The target is coatomer subunit zeta from Microsporidia, part of the COPI vesicle coat. Its site combines a helix bearing acidic and hydrophobic side chains with neighboring loops and a phenylalanine-rich stretch near the C-terminus.

Target sequence: MLEILDIDGLLILDTNYNRIYGRTYTSNSLELSTLKGIKEFPAVTKDHIVLQKVLNDTIVVFYGSKEANEVFLNHMLNVFCSALAQLFKGEVSLQLVDEKYDYMVLMIEYFVYEGMFRAENAEDVVAKVPKRNFEDLKGMPIPKGFSSIFKKVKIFK

Starting minibinder: RIDFASLSDKALTILSLYLRALHEAIKAGDEETLNEIVEFFEEQLKENGIENVEELVEFFREQFQ

Modelled complex:
Amino acid sequence: MLEILDIDGLLILDTNYNRIYGRTYTSNSLELSTLKGIKEFPAVTKDHIVLQKVLNDTIVVFYGSKEANEVFLNHMLNVFCSALAQLFKGEVSLQLVDEKYDYMVLMIEYFVYEGMFRAENAEDVVAKVPKRNFEDLKGMPIPKGFSSIFKKVKIFK
Amino acid sequence: RIDFASLSDKALTILSLYLRALHEAIKAGDEETLNEIVEFFEEQLKENGIENVEELVEFFREQFQ
């Protein structure tokens, strides 16, 4: 209840600050309009400390309460960006975020649990995201009308 | 909230598949397909004996709300 989280939330954005992905661990998320008004990072807003890192065409934002440990939050932002690059086996980009969306979502859930960081280095969190063997799901029925979507995931014909 | 570290490999594989499908439906703006994907995800979890079905479905719905 009065416990200070390591992180209140994160955002993955394009360079126009359009939201690609977001995860919030509190009820008081960072509004995009507030974020777009920030001219320098790190920033302190009414409710948050806000950190940003630009990776090619992709923007990663971590935000925490004003009582959070900013130095640790920044360290973990750098670890997270390194983990993305390792997970993608290349430079982070919007294309790779799109292509490996499920891997990114899973990695985030291993990286943060209930607003507390659970990993200390990029290599360990990436190792927790197992390669998917969709052959174990062969023969699963496809709902009628889903064929084009499921073709893109390369599991059903 | 579900702790993903506690999930079986099969649960994670099903989740990964349906996250891909959900992502494509979100990009297409197809709300009816989104709801159907969630229903099919839940059915697959139950058919494979996965525990924590309710929590996983709740996590899944949060991805597009």

The three-helix binder has 65 residues, so higher numbers always belong to the target, and lower ones belong to the binder unless marked otherwise. Each step mutates the incumbent, the best design so far. All structures and binding outcomes are computed estimates, and none has been measured.

Is the R1S/T13R/A21L variant predicted to bind worse than the starting design? Yes, worse. Arg13 gains a salt bridge to Asp136 but gives up threonine's packing on Arg132 and Leu137. Leu21 reaches beyond Phe150 to Phe146 and Ile149, while position 1 stays peripheral. His23 also loses its hydrogen bond to Asp98, so the added bulk may unsettle the binder's first helix.

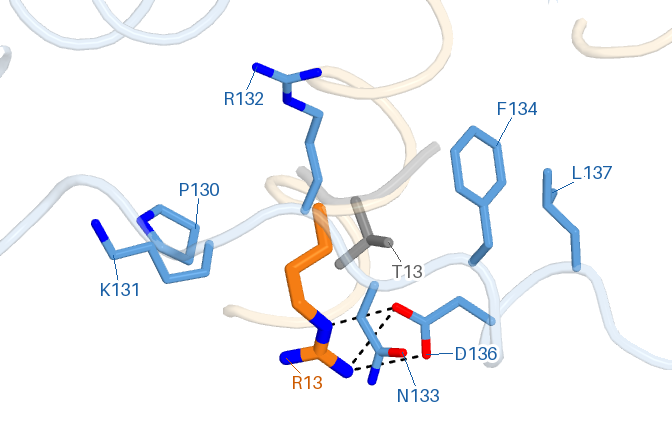
T13R, with the old side chain gray, the new one orange, and target residues including Arg132, Asp136 and Leu137 blue. Dashes in these pictures mark polar contacts in a single prediction; a bond that most other predictions lack is treated as absent in the text.

Does S16K/Y18F/R20K help or hurt predicted binding? Neither, so the incumbent stays. Lys16 replaces serine's hydrogen bond to Asp102 with a salt bridge, while position 20 loses its own bridge to that residue and the binder shifts. The two changes may offset each other. Neither ring at position 18 makes lasting contact.

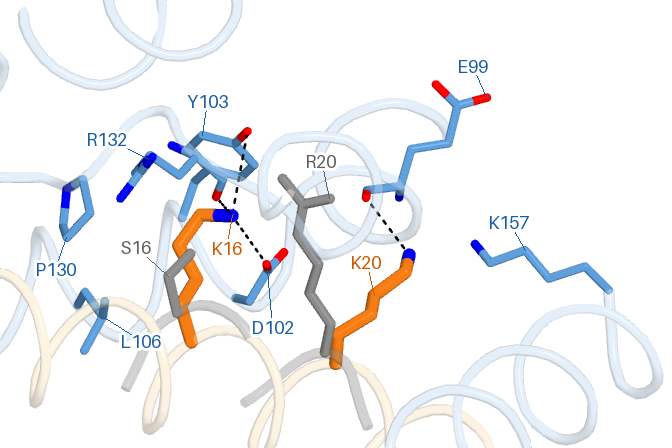
S16K/R20K beside target Glu99, Asp102 and Tyr103.

True or false: D3N/T13K changes predicted binding very little. False; it deteriorates sharply. Neutral Asn3 still lies against Tyr113 but loses the salt bridge to Arg118. Lys13 trades packing on Arg132 and Leu137 for a bridge to Asp136, and Glu24 loses its bridge to Lys152. One new charge pair seems insufficient to repay these losses.

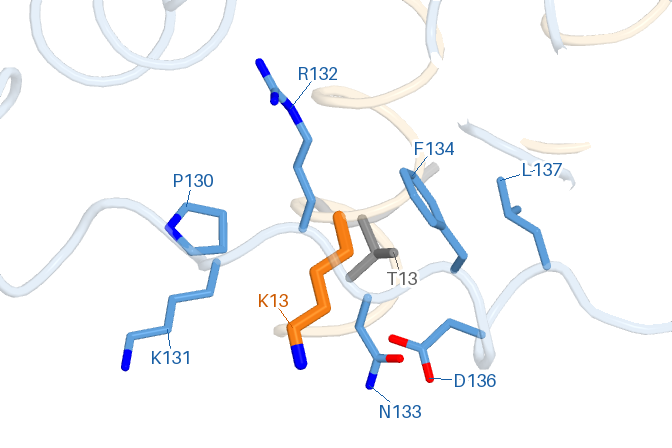
T13K beside target Arg132, Asp136 and Leu137.

Is L19M/K27R expected to bind worse than the incumbent? Yes, far worse. In the incumbent, Leu19 rests against Asp102, Val105 and Leu106, and Lys27 pairs with Asp98. Although both substitutions are conservative, the variant cannot be placed reliably on the target, so no new contacts explain the drop.

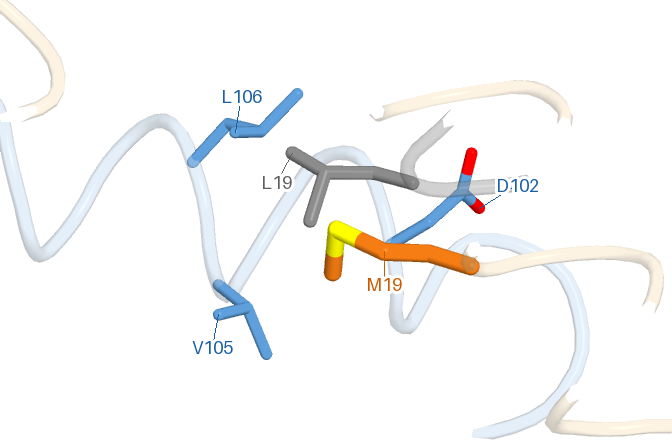
L19M with target Asp102, Val105 and Leu106.

Does L12V/K27F/F40W help or hurt? It hurts predicted binding badly. Val12 keeps the contact with Pro130, and Trp40 retains Pro143 while hydrogen-bonding to the Pro141 backbone. Phe27, however, cannot replace lysine's salt bridge to Asp98. That loss is a plausible cause, though packing also disappears elsewhere.

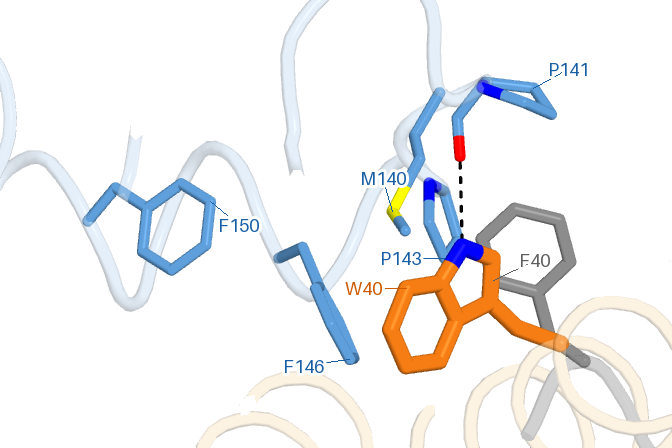
F40W beside target Met140, Pro141, Pro143 and Phe146.

True or false: L12M/E36A leaves modelled binding much the same. False; it weakens. Met12 extends from Pro130 to Leu106 and Tyr110, but the short Ala36 only grazes Phe146, where glutamate packed. Ile37 also leaves Phe146, and Glu24 loses its bridge to Lys152. These losses may outweigh methionine's reach.

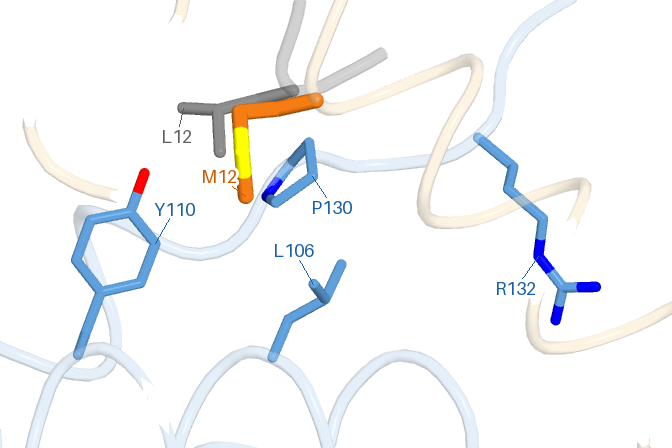
L12M beside target Leu106, Tyr110 and Pro130.

Is R20P/A21L predicted to bind worse than the incumbent? Yes, much worse. The step removes Arg20, which bridges to Asp102 and touches Val153, and enlarges Ala21 beside Phe150. No trustworthy bound structure emerges. Proline lacks both the charge and the backbone NH that a mid-helix hydrogen bond needs, making it the likelier culprit.

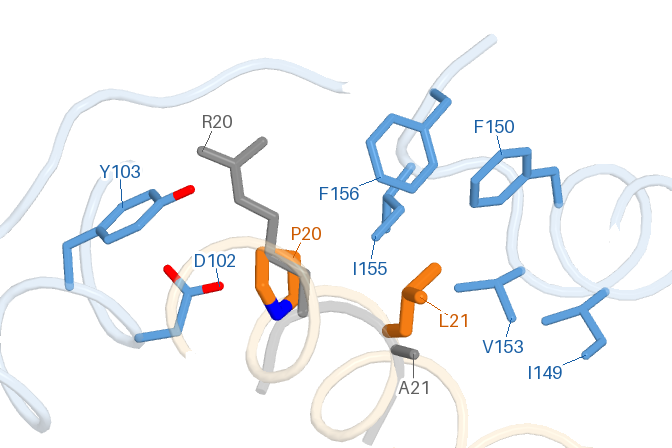
R20P/A21L with target Asp102, Phe150 and Val153.

Does H23M/F40V help or hurt? It hurts greatly in the prediction. Met23 stays against Tyr101 but loses histidine's hydrogen bond to Asp98. Val40 meets Gly145, Phe146 and Ile149 instead of Pro141 and Pro143. The binder moves and Ser16 loses its bond to Asp102, suggesting weakened polar anchoring.

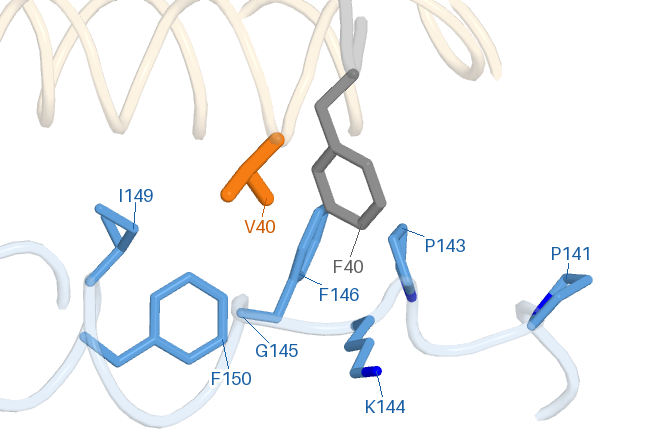
F40V beside target Pro141, Pro143, Phe146 and Ile149.

True or false: S16A/A25Q/F59A makes little difference to computed binding. False; it falls steeply. Ala16 lacks the hydroxyl that bonded to Asp102, although Gln25 gains packing on Ile149. Phe59 only brushed the target, but removing its ring might also loosen the binder's own fold.

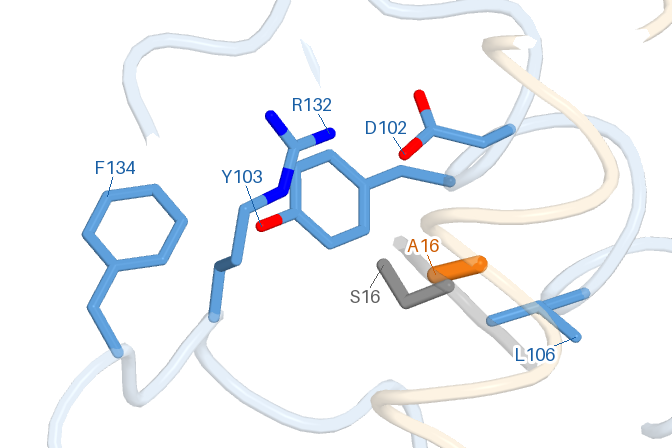
S16A beside target Asp102 and Leu106.

Is A5E/I26K expected to bind worse than the incumbent? No, it is better, and becomes the incumbent. Where alanine hardly reached the target, Glu5 lies against Tyr110 and forms a salt bridge with Lys128. Lys26 brings a previously uninvolved position near the like charge of target Arg19, so the glutamate seems the likelier source of the gain.

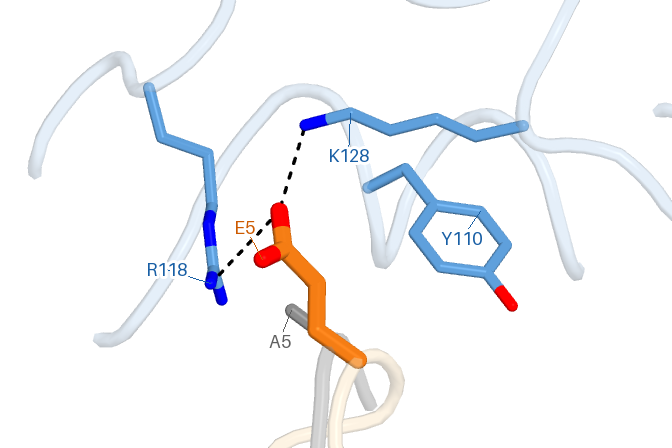
A5E beside target Tyr110, Arg118 and Lys128.

Does R1S/T13P/Q63L help or hurt? It helps predicted binding, and all three mutations carry forward. Thr13 touches Phe134 in the incumbent, whereas Pro13 sits against Asp136 and Leu137. Proline is often tolerated early in a helix, and its compact ring may suit this patch. Ser1 keeps contact with Glu114 but loses a backbone hydrogen bond to Tyr113, and Leu63 replaces a hydrogen bond to target Tyr21 with packing.

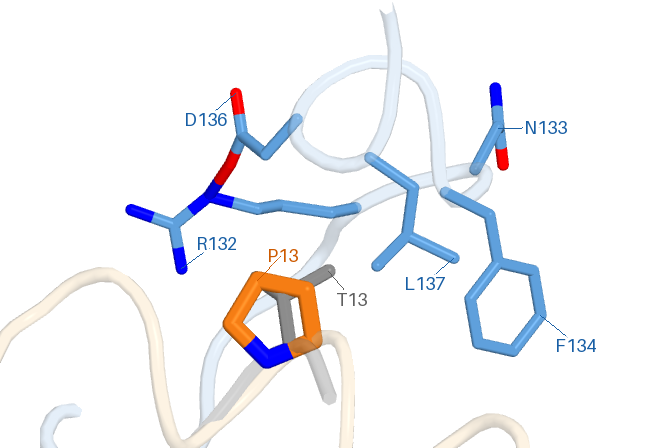
T13P beside target Phe134, Asp136 and Leu137.

True or false: D30E/E43N/E47R changes modelled binding very little. False; it deteriorates. Asp30's salt bridge to Lys152, Glu43's packing on Pro143 and Glu47's faint contact with that proline's loop all disappear. None of the replacements engages the target consistently, which probably explains the decline.

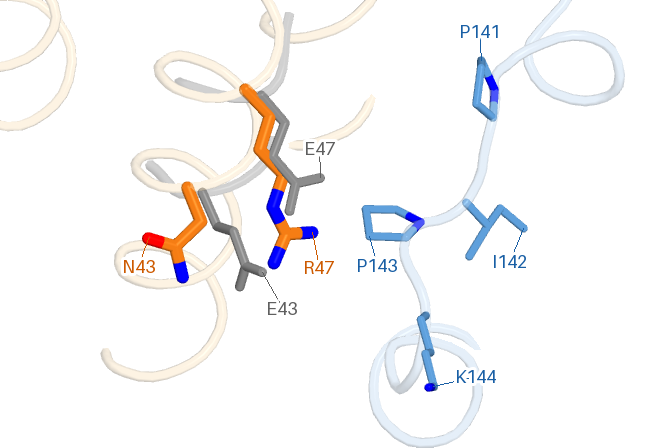
E43N/E47R with target Pro141, Ile142, Pro143 and Lys144.

Is E5L/F59Y/F64E predicted to bind worse than the incumbent? Yes, far worse. Leu5 keeps Tyr110 but forfeits the incumbent's salt bridges to Arg118 and Lys128. Tyr59 adds hydrogen bonds to target Arg23 and Glu109, and Glu64 adds one to Tyr101, but the binder shifts. The new bonds apparently cannot offset the lost charge pairs and altered fit.

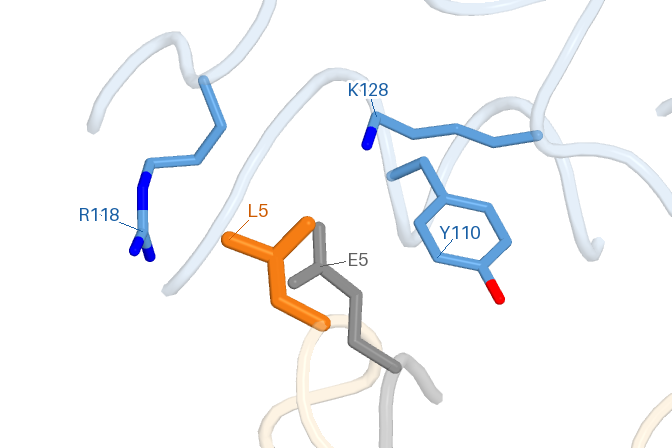
E5L beside target Tyr110, Arg118 and Lys128.

Does E5D/P13S/Q44F help or hurt? It hurts computed binding severely. Asp5 keeps both salt bridges, though it no longer packs against Arg118, and Ser13 hydrogen-bonds to Asp136 while retaining Leu137. Phe44 exchanges a hydrogen bond to the Pro141 backbone for broader loop packing, and Phe40 leaves Pro143. These modest changes do not readily explain so large a drop.

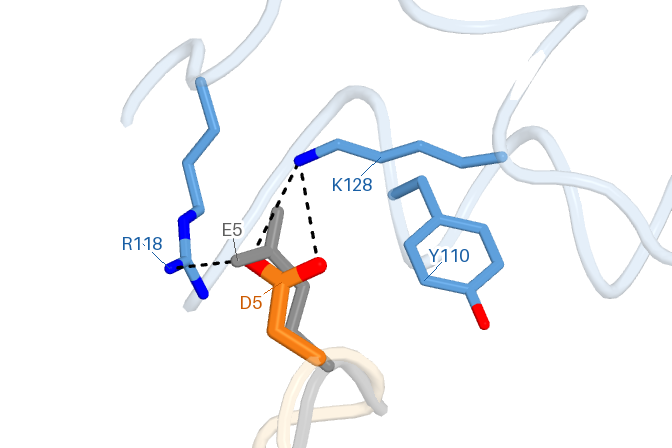
E5D beside target Tyr110, Arg118 and Lys128.

True or false: L34M/E47M has little effect on predicted binding. False; it improves, giving a new incumbent. Met47 settles against Pro141, Ile142 and Pro143, which glutamate only skimmed. A flexible nonpolar side chain plausibly suits this hydrophobic loop. Position 34 has no stable target contact before or after, though an indirect effect remains possible.

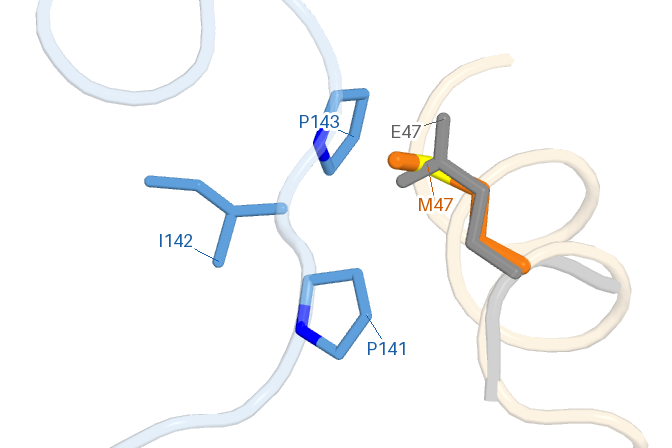
E47M beside target Pro141, Ile142 and Pro143.

Is A21G/E24V/Q44H expected to bind worse than the incumbent? No, they are comparable, and the incumbent stays. Gly21 loosens the contact with Phe150. Val24 removes a negative charge near Asp98 while keeping Val153, and His44 spreads from Pro143 to Ile142 and Phe146. Gains and losses may cancel.

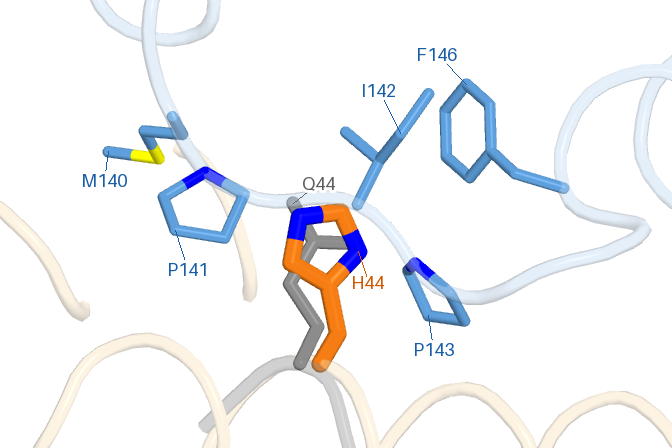
Q44H beside target Ile142, Pro143 and Phe146.

Does A21F/F40D/F60L help or hurt? It hurts predicted binding. Asp40 abandons phenylalanine's contacts with Pro143, Gly145 and Ile149, probably because a carboxylate is ill suited to that nonpolar surface. Position 21 switches from Phe150 to Phe146, and Leu17 loses both rings. Position 60 stays outside the interface.

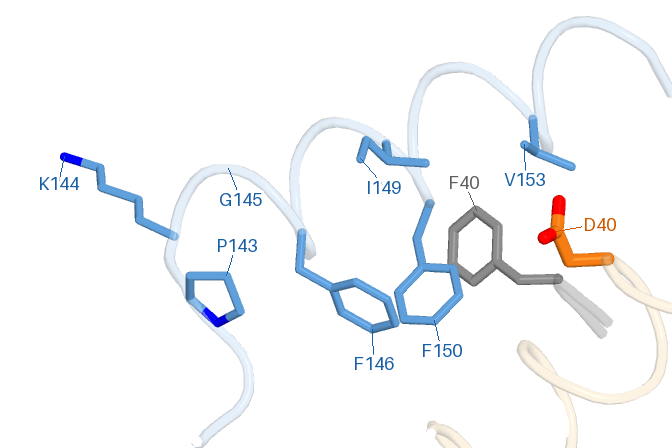
F40D with target Pro143, Gly145 and Ile149.

True or false: F40L/M47A changes modelled binding very little. True, so the incumbent stays. Leu40 keeps phenylalanine's partners and adds Phe146 and Phe150, while Ala47 gives up nearly all of methionine's loop packing. One may compensate for the other, but neither is tested alone.

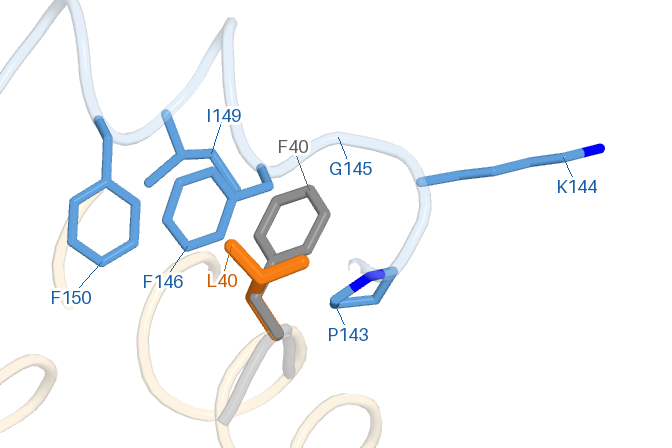
F40L beside target Pro143, Phe146, Ile149 and Phe150.

Which design is best overall? It is R1S/A5E/T13P/I26K/L34M/E47M/Q63L, predicted to bind far better than the start, with a confidently modelled interface.

Final sequence: SIDFESLSDKALPILSLYLRALHEAKKAGDEETMNEIVEFFEEQLKMNGIENVEELVEFFRELFQ

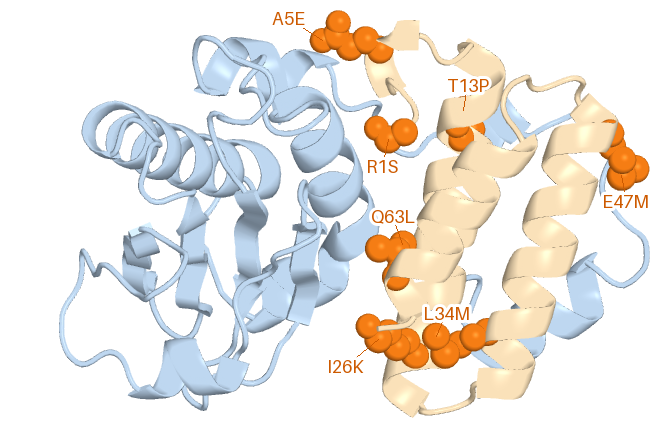
The final complex, with the target pale blue, the binder pale orange and side chains that differ from the start as orange spheres.

What does this target want from a binder? Because the mutations come in groups, lessons about single positions are inferences. The predictions favor acidic side chains at binder positions 3 and 5, facing Arg118 and Lys128, and hydrogen-bond donors or positive charges at 16, 20, 23 and 27, facing Asp102 and Asp98. Around these they favor nonpolar packing: Phe4, Leu15 and Leu19 on Leu106, a compact Pro13 on Leu137, and Leu17 and a small residue at 21 by Phe150. The loop around Pro143 appears to suit phenylalanine or leucine at 40 and methionine at 47, although alanine at 47 serves comparably alongside Leu40.

The predictions disfavor designs with long basic side chains at 13, proline at 20 or aspartate at 40, and those that leave Asp98, Asp102 or Arg118 with fewer polar partners.